Swaps in a nanobody against a DUF2218 protein

The target was a DUF2218 domain-containing protein from Roseobacteraceae.

Target sequence: MQLHSTFSTQRGGRYLSALCHHFGRKVEAWCDADTGWVTFPFGRCDLKQDVSGLRLVISATSQADLDRVVQVVTSHLERFAFLEHPELEWNHPAETSPSAMSEPTPHH

Starting nanobody, numbered sequentially along the chain: QVQLVESGGGLVQPGGRLRLSCAASGFTTSDLYYQWYRQSPGTERELVAAIYTGIGLPDYGDSVKGRFTISRDNAKTTVYLEMNSLKPEDTATYYCSALFLRRYYWGRGTQVTVSS

Co-folded model of the target and the binder:
């Protein structure tokens, strides 16, 4: 079972490193400049960053464990990115297909 | 009913120590993200410490790092804040909060006063 989220930021590399190193104090974690992962007893979080932001994919074998990964990752990212006020939306992979609402806007 | 109850506050001298407790009840899981916040009159709340009890992973605000320790009991239903080397600046109401189902729940707080 998987969920994914995207956080638009110019500081994706900073948050990637902070999350992986912080969790790595207690669980298996690894990262380089652009990618990383964290393995919890109840699930996993994979991270990628680029110029547009930070992409997160979480996975677990049950809904209860998936909810635990959502909680721990969201709470820590909200703390590390406090000044940017992140509001993460977690979507199933089948629900991430492009839609009319995600069509490009003239954003400067 | 979800409830958080803080205890262990009081009056201590500078350099003293206290242990605060936050007892959680009514939650459907014991794996929660707990935070201790503090607030003095006329100021904004300040994050003191946090712990995710699912893996026992603590974090601290810069002003208390090295002096305070956050921990959990084995059942993960009580979170502790051990406060050492207390200073007058630590005087505040201390609040326990927990994140559950994307909502923060709060206790009523416990007063800590550090004064001669």
């Amino acid at each position: 079972m998987q969920l994914h989220s995207t956080f638009s930021t110019q500081r994706g590399g900073r948050y990637l490193s902070a999350l992986c190193h912080h969790f790595g104090r207690k669980v298996e974690a690894w990262c380089d400049a652009d990618t990383g992962w964290v393995t919890f007893p109840f699930g996993r979080c994979d991270l990628k960053q680029d110029v547009s932001g930070l992409r997160l994919v979480i996975s677990a074998t049950s809904q209860a464990d998936l909810d635990r990964v959502v909680q721990v990752v969201t709470s820590h990212l909200e703390r590390f990115a406090f000044l940017e006020h992140p509001e993460l939306e977690w979507n199933h992979p089948a629900e991430t297909s492009p839609s009319a609402m995600s069509e490009p806007t003239p954003h400067h | 009913q979800v409830q958080l109850v803080e205890s262990g506050g009081g009056l201590v001298q500078p350099g003293g120590r206290l242990r605060l407790s936050c007892a959680a009840s009514g939650f459907t899981t014991s794996d929660l993200y707990y935070q201790w916040y503090r607030q003095s009159p006329g100021t904004e709340r300040e994050l003191v410490a946090a712990i995710y009890t699912g893996i026992g992973l603590p974090d601290y605000g810069d002003s208390v790092k090295g002096r305070f320790t956050i921990s959990r009991d084995n059942a993960k239903t009580t979170v502790y804040l051990e406060m050492n080397s207390l200073k007058p600046e630590d005087t505040a109401t201390y609040y326990c909060s927990a994140l559950f189902l994307r909502r923060y729940y709060w206790g009523r707080g416990t007063q800590v006063t550090v004064s001669s």

Every structure and outcome here came from computed predictions, not from measurement.

Round 1 swapped L to I at position 57 and D to S at position 59, in the binder's CDR2. With these swaps, binding was predicted to be far poorer than for the starting template. L57 had rested against target H22, F23, R25 and K26, while D59 met target H22 and formed a salt bridge with R79. Isoleucine branches closer to the backbone and serine has no charge, so either could have mattered, but the variant could not be placed reliably.

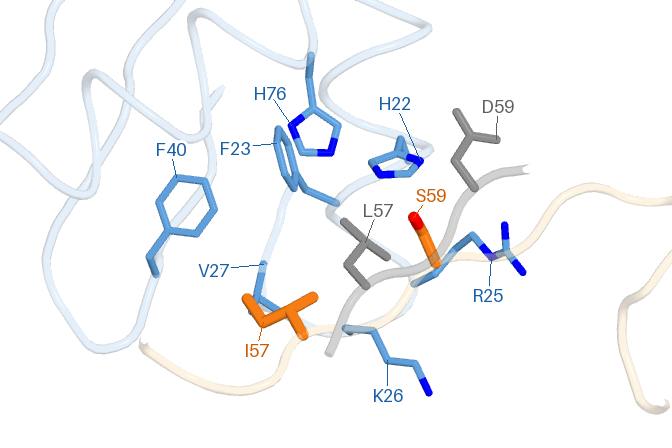
L to I at 57 and D to S at 59, with old side chains gray, new ones orange and target residues, including H22, F23, R25 and K26, blue. Here and below, any dashes link polar atoms that lie close in one sampled model; the discussion ignores those that don't recur across predictions.

Round 2 swapped Y to S at position 52 and D to Q at position 59. In this variant, the modelled bond with the target was far weaker than in the template. No dependable pose emerged. The swaps removed a CDR2 ring that had covered hydrophobic target F42 and V72, along with the charge that paired with target R79, and their effects could not be separated.

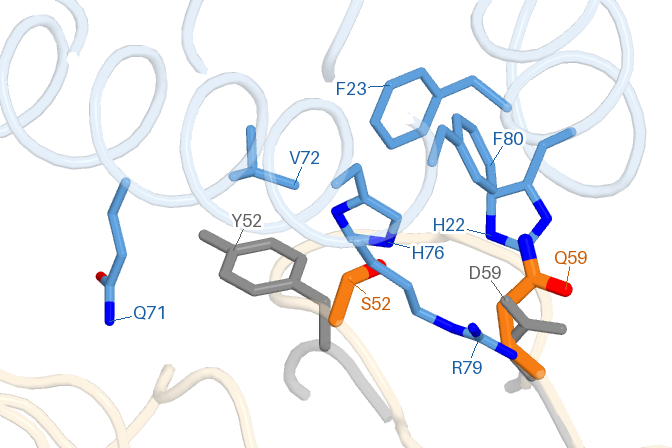
Y to S at 52 and D to Q at 59, overlaid on the template's pose near target H22, V72, H76 and R79.

Round 3 swapped D to R at position 31, in CDR1. The takeaway was that predicted binding deteriorated sharply. D31 had formed a salt bridge with target R68. Arginine probably turned that attraction into repulsion, although the variant's placement was too uncertain to show it.

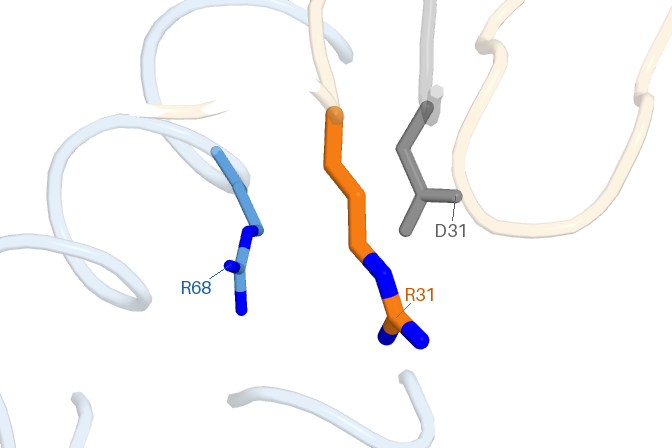
D to R at 31, beside target R68.

Round 4 swapped P to T at position 58 and F to W at position 100. The entry was a predicted improvement on the template, and both swaps were kept. In CDR2, T58 retained the backbone hydrogen bond to target R25 and added a side-chain hydrogen bond to it, which proline cannot make. In CDR3, W100 only grazed target Q71, as phenylalanine had. The new hydroxyl offered a plausible explanation, but neither swap was tested alone.

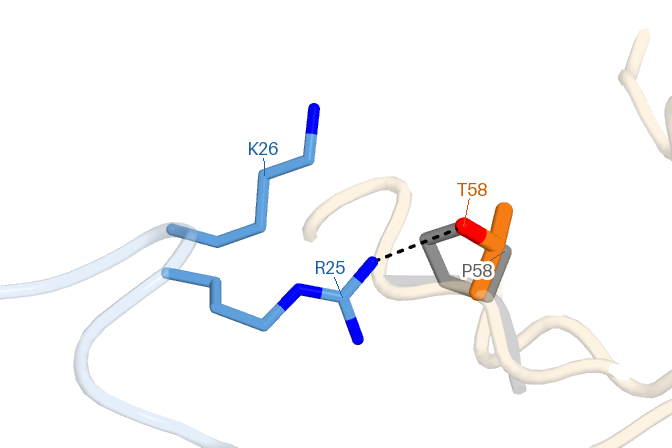
P to T at 58, beside target R25 and K26.

Round 5 swapped L to S at position 99, in CDR3. The computed call was far better, and this became the template. Serine kept the backbone hydrogen bond to target Q71 but gave up leucine's contact with target S75. Elsewhere, binder Y52 gained packing against target H76, binder L101 reached target V70, and binder Y104 hydrogen-bonded to target E78. The smaller side chain may have let the loop settle more closely along the target helix.

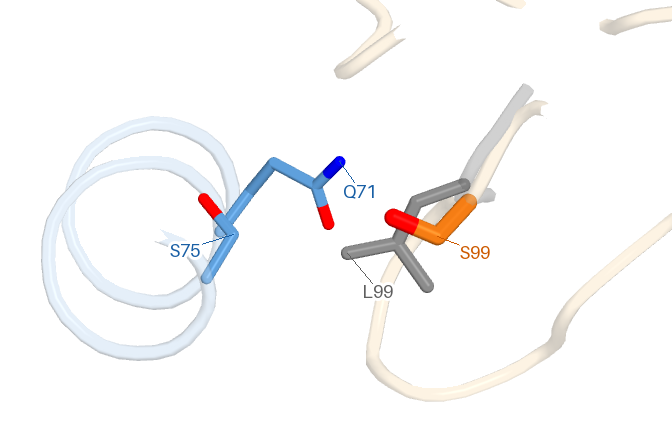
L to S at 99, beside target Q71 and S75.

Round 6 swapped Y to L at position 52, G to W at position 56 and Y to H at position 104. Under these swaps, interaction was predicted to be strongly disfavoured relative to the template. Y52 had lain against target F42, V72 and H76, G56 had brushed target K26, and Y104 had bonded to target E78. A lost ring at 52 or crowding at 56 could have disturbed CDR2, but there was no trustworthy pose to check.

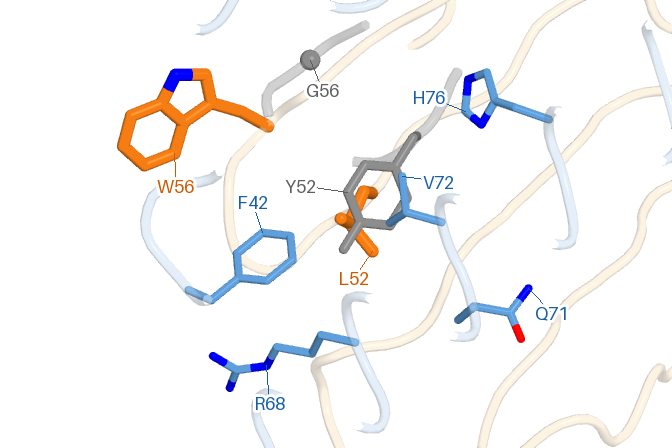
Y to L at 52 and G to W at 56, with target F42, V72 and H76.

Round 7 swapped R to K at position 103, in CDR3. With this swap, binding was expected to be comparable, and the template stayed as it was. Neither residue held a lasting contact with the target, and the positive charge was preserved.

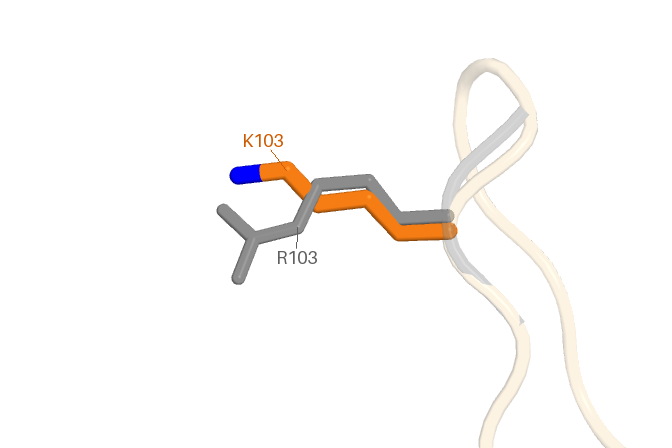
R to K at 103, with no target residue near enough to draw.

Round 8 swapped Y to F at position 33, I to T at position 55 and L to W at position 57. In this variant, predicted binding was much weaker than in the template. Y33 had leaned on target S75 and H76, I55 on target K26, V27, F40 and P41, and L57 on target H22, F23, R25 and K26. The variant found no convincing pose. Added polarity at 55 and bulk at 57 were plausible causes, as was the missing hydroxyl at 33.

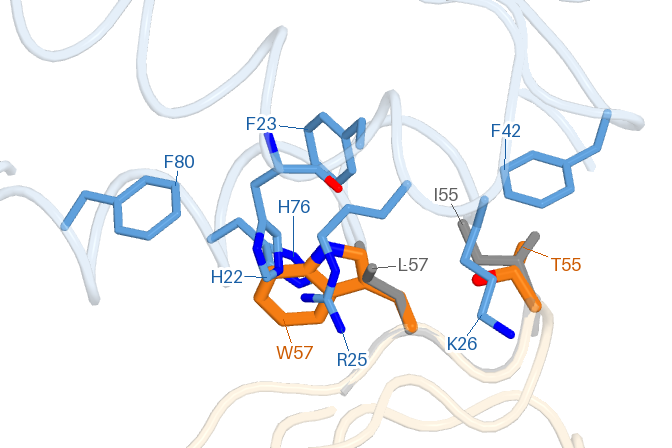
I to T at 55 and L to W at 57, overlaid on the template's pose near target H22, F23, K26 and F42.

Round 9 swapped S to T at position 30, Y to W at position 34 and R to K at position 103. The takeaway was improved predicted binding, and all three entered the template. None of these positions touched the target steadily, before or after. However, binder D31 gained packing against target R68 and a backbone hydrogen bond to target Q71, while binder L101 lost contact with target D67. Since K103 alone had been neutral, the CDR1 swaps may have helped indirectly by adjusting their loop.

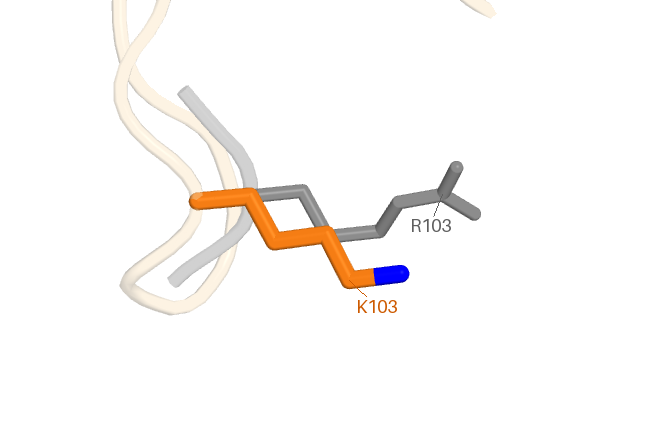
R to K at 103, with no target residue within drawing range.

Round 10 swapped I to Q at position 55, S to T at position 99 and W to N at position 100. The entry was a large predicted regression from the template. There, I55 sat against target V27, F40 and P41, the S99 backbone bonded to target Q71, and W100 by now packed against target D67 and Q71. Polar amides probably replaced the two nonpolar surfaces poorly, though the unresolved pose left the cause open.

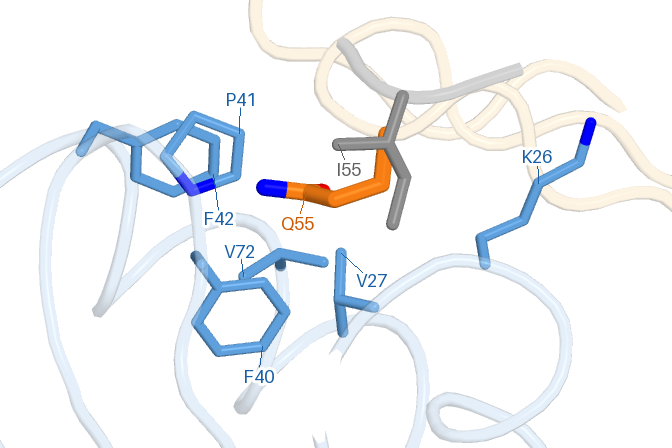
I to Q at 55, overlaid on the template's pose near target V27, F40 and P41.

Round 11 swapped Y to R at position 104, in CDR3. The computed call was worse than the template. The hydrogen bond to target E78 disappeared, and arginine made no stable contact despite carrying the opposite charge to glutamate. Binder L101 regained target D67, which suggested a shift in the loop.

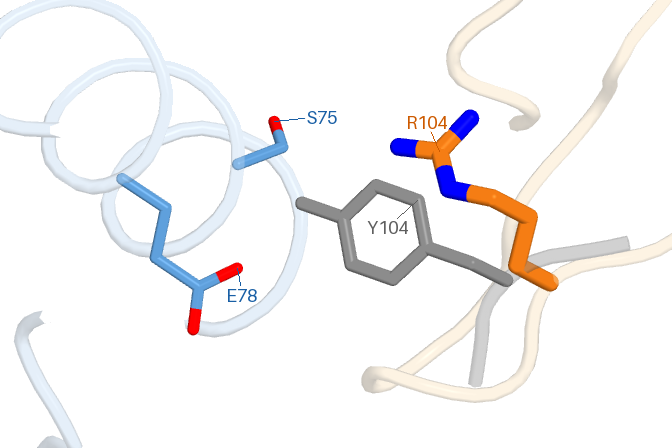
Y to R at 104, near target S75 and E78.

Round 12 swapped L to V at position 101, in CDR3. Under this swap, the modelled interaction was heavily disfavoured relative to the template. Valine kept the backbone hydrogen bond to target Q71 but lost the packing against target V70 and Q71. Although still hydrophobic, it was probably too short to reach that surface.

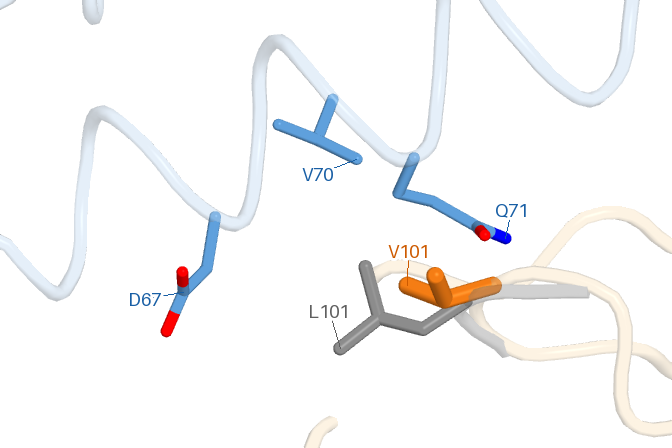
L to V at 101, beside target D67, V70 and Q71.

Round 13 swapped Y to N at position 52. With this swap, binding was predicted to be far poorer than the template's. Tyrosine had spanned target F42, V72 and H76, whereas asparagine reached only H76. Binder I55 picked up target F42 but let go of P41. The small polar side chain apparently could not cover this largely hydrophobic patch, even with a neighbour shifting in.

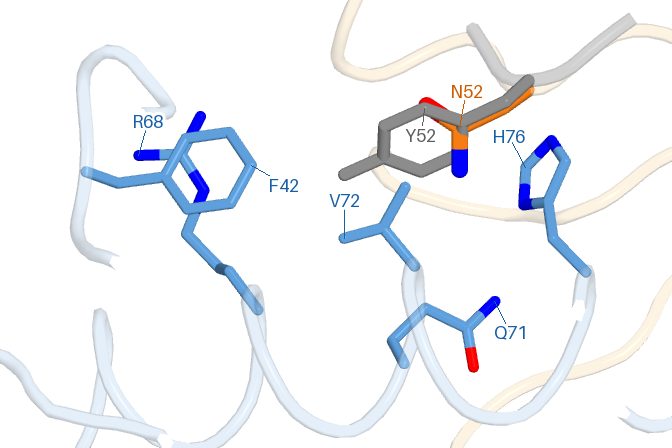
Y to N at 52, with target F42, V72 and H76.

Round 14 swapped Y to F at position 104. In this variant, modelled binding was about as strong as in the template, which was retained. Phenylalanine lost the hydrogen bond to target E78 and made no persistent contact in its place. That bond therefore seemed dispensable, and arginine's cost in round 11 more likely came from its charge or the missing ring.

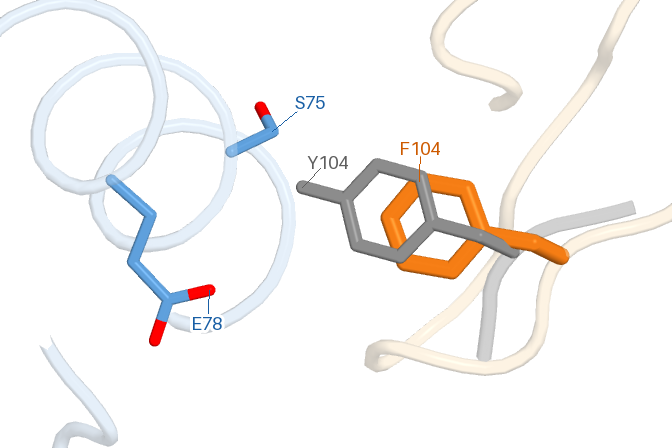
Y to F at 104, near target S75 and E78.

Round 15 swapped D to N at position 59, S to V at position 99 and L to I at position 101. The takeaway was a steep fall in predicted binding from the template. Neutral N59 lost the salt bridge and only skimmed target H22 and R79. V99 and I101 kept their backbone bonds to target Q71, but I101 packed against target D67 instead of V70 and Q71. Binder Y33 also lost target R79, and binder D31 lost its bond to target Q71. No single swap could be blamed.

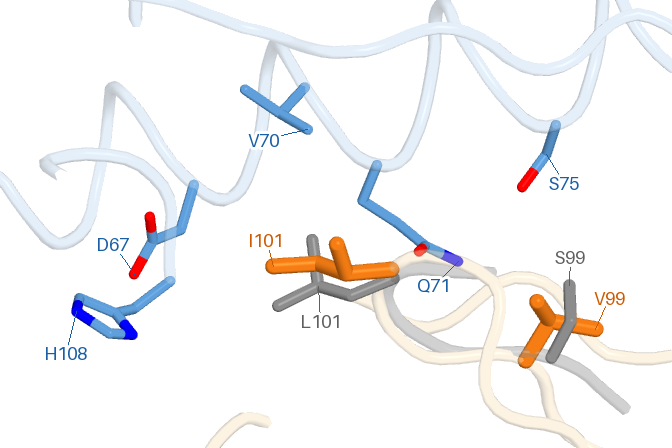
S to V at 99 and L to I at 101, with target D67, V70, Q71 and S75.

Round 16 swapped W to Y at position 34 and S to D at position 99. The entry was a major computed regression from the template. Position 34 still had no steady target contact. D99 kept the backbone bond to target Q71 and added a hydrogen bond to target S75, yet binder L101 lost its packing on target V70 and Q71, and binder D31 its bond to Q71. Either swap may have displaced the loops at a cost greater than the new bond repaid.

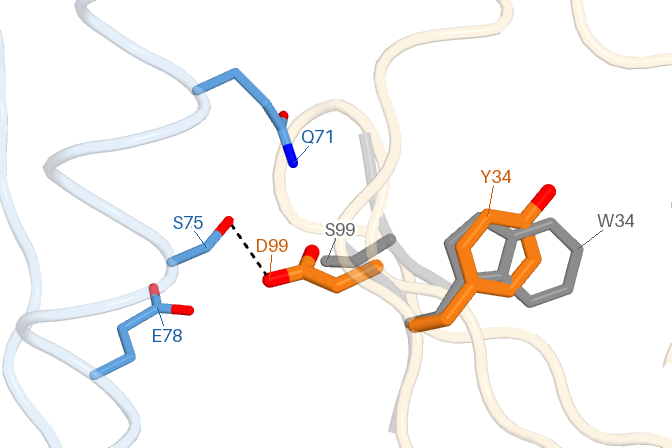
W to Y at 34 and S to D at 99, with target Q71, S75 and E78.

Round 17 swapped Y to T at position 33 and I to Y at position 55. The predicted call was far worse than the template. Y33 had lain along target S75, H76 and R79, hydrogen-bonding to R79, and I55 had fitted against target V27, F40 and P41. Threonine may have been too short and tyrosine too bulky, but no reliable pose was available to tell.

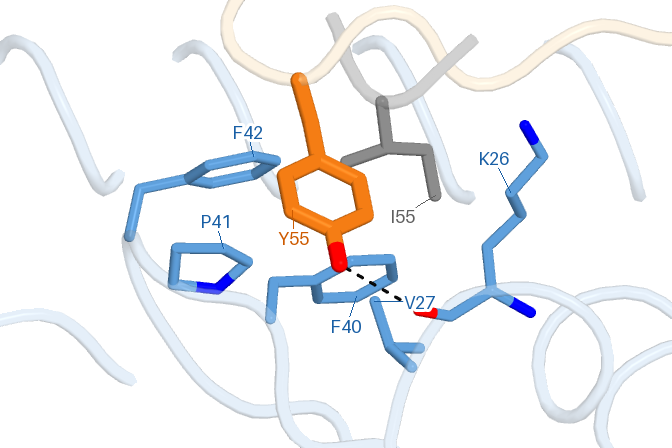
I to Y at 55, near target V27, F40 and P41.

The best design was the round 9 template, predicted to bind far better than the start, with a confidently modelled interface. It carried T30, W34, T58, S99, W100 and K103.

Final sequence: QVQLVESGGGLVQPGGRLRLSCAASGFTTTDLYWQWYRQSPGTERELVAAIYTGIGLTDYGDSVKGRFTISRDNAKTTVYLEMNSLKPEDTATYYCSASWLRKYYWGRGTQVTVSS

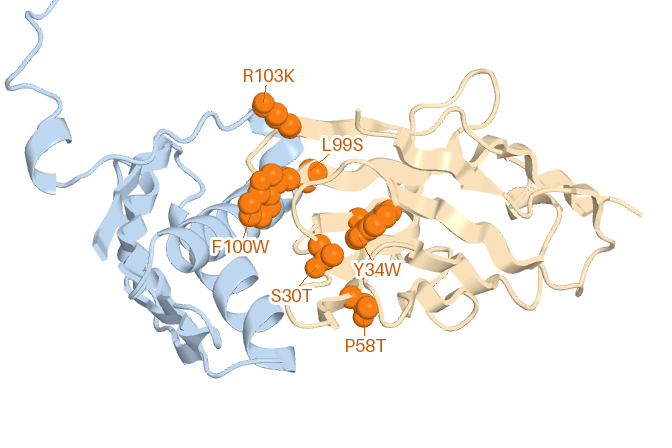
The final complex, with the target pale blue, the binder pale orange and side chains changed from the start as orange spheres.

The predictions favoured a hydrophobic CDR2 face: aromatic Y52 over target F42, V72 and H76, I55 against target V27, F40 and P41, and L57 against target H22, F23, R25 and K26. They also favoured acidic binder residues at 31 and 59, opposite target R68 and R79, and binder Y33 along target S75, H76 and R79. The evidence for positions 33, 55, 57 and 59 came only from combined swaps.

In CDR3, they favoured a small serine at 99 and leucine's reach at 101, toward target V70 and Q71. Binder W100 covered target D67 and Q71, and binder R102, never varied, formed a salt bridge with target E78. Position 103 accepted arginine or lysine, and 104 tyrosine or phenylalanine. The clearest things to avoid in the binder were arginine at 31 or 104, a small polar residue at 52, leucine's bulk at 99 and a shortened side chain at 101.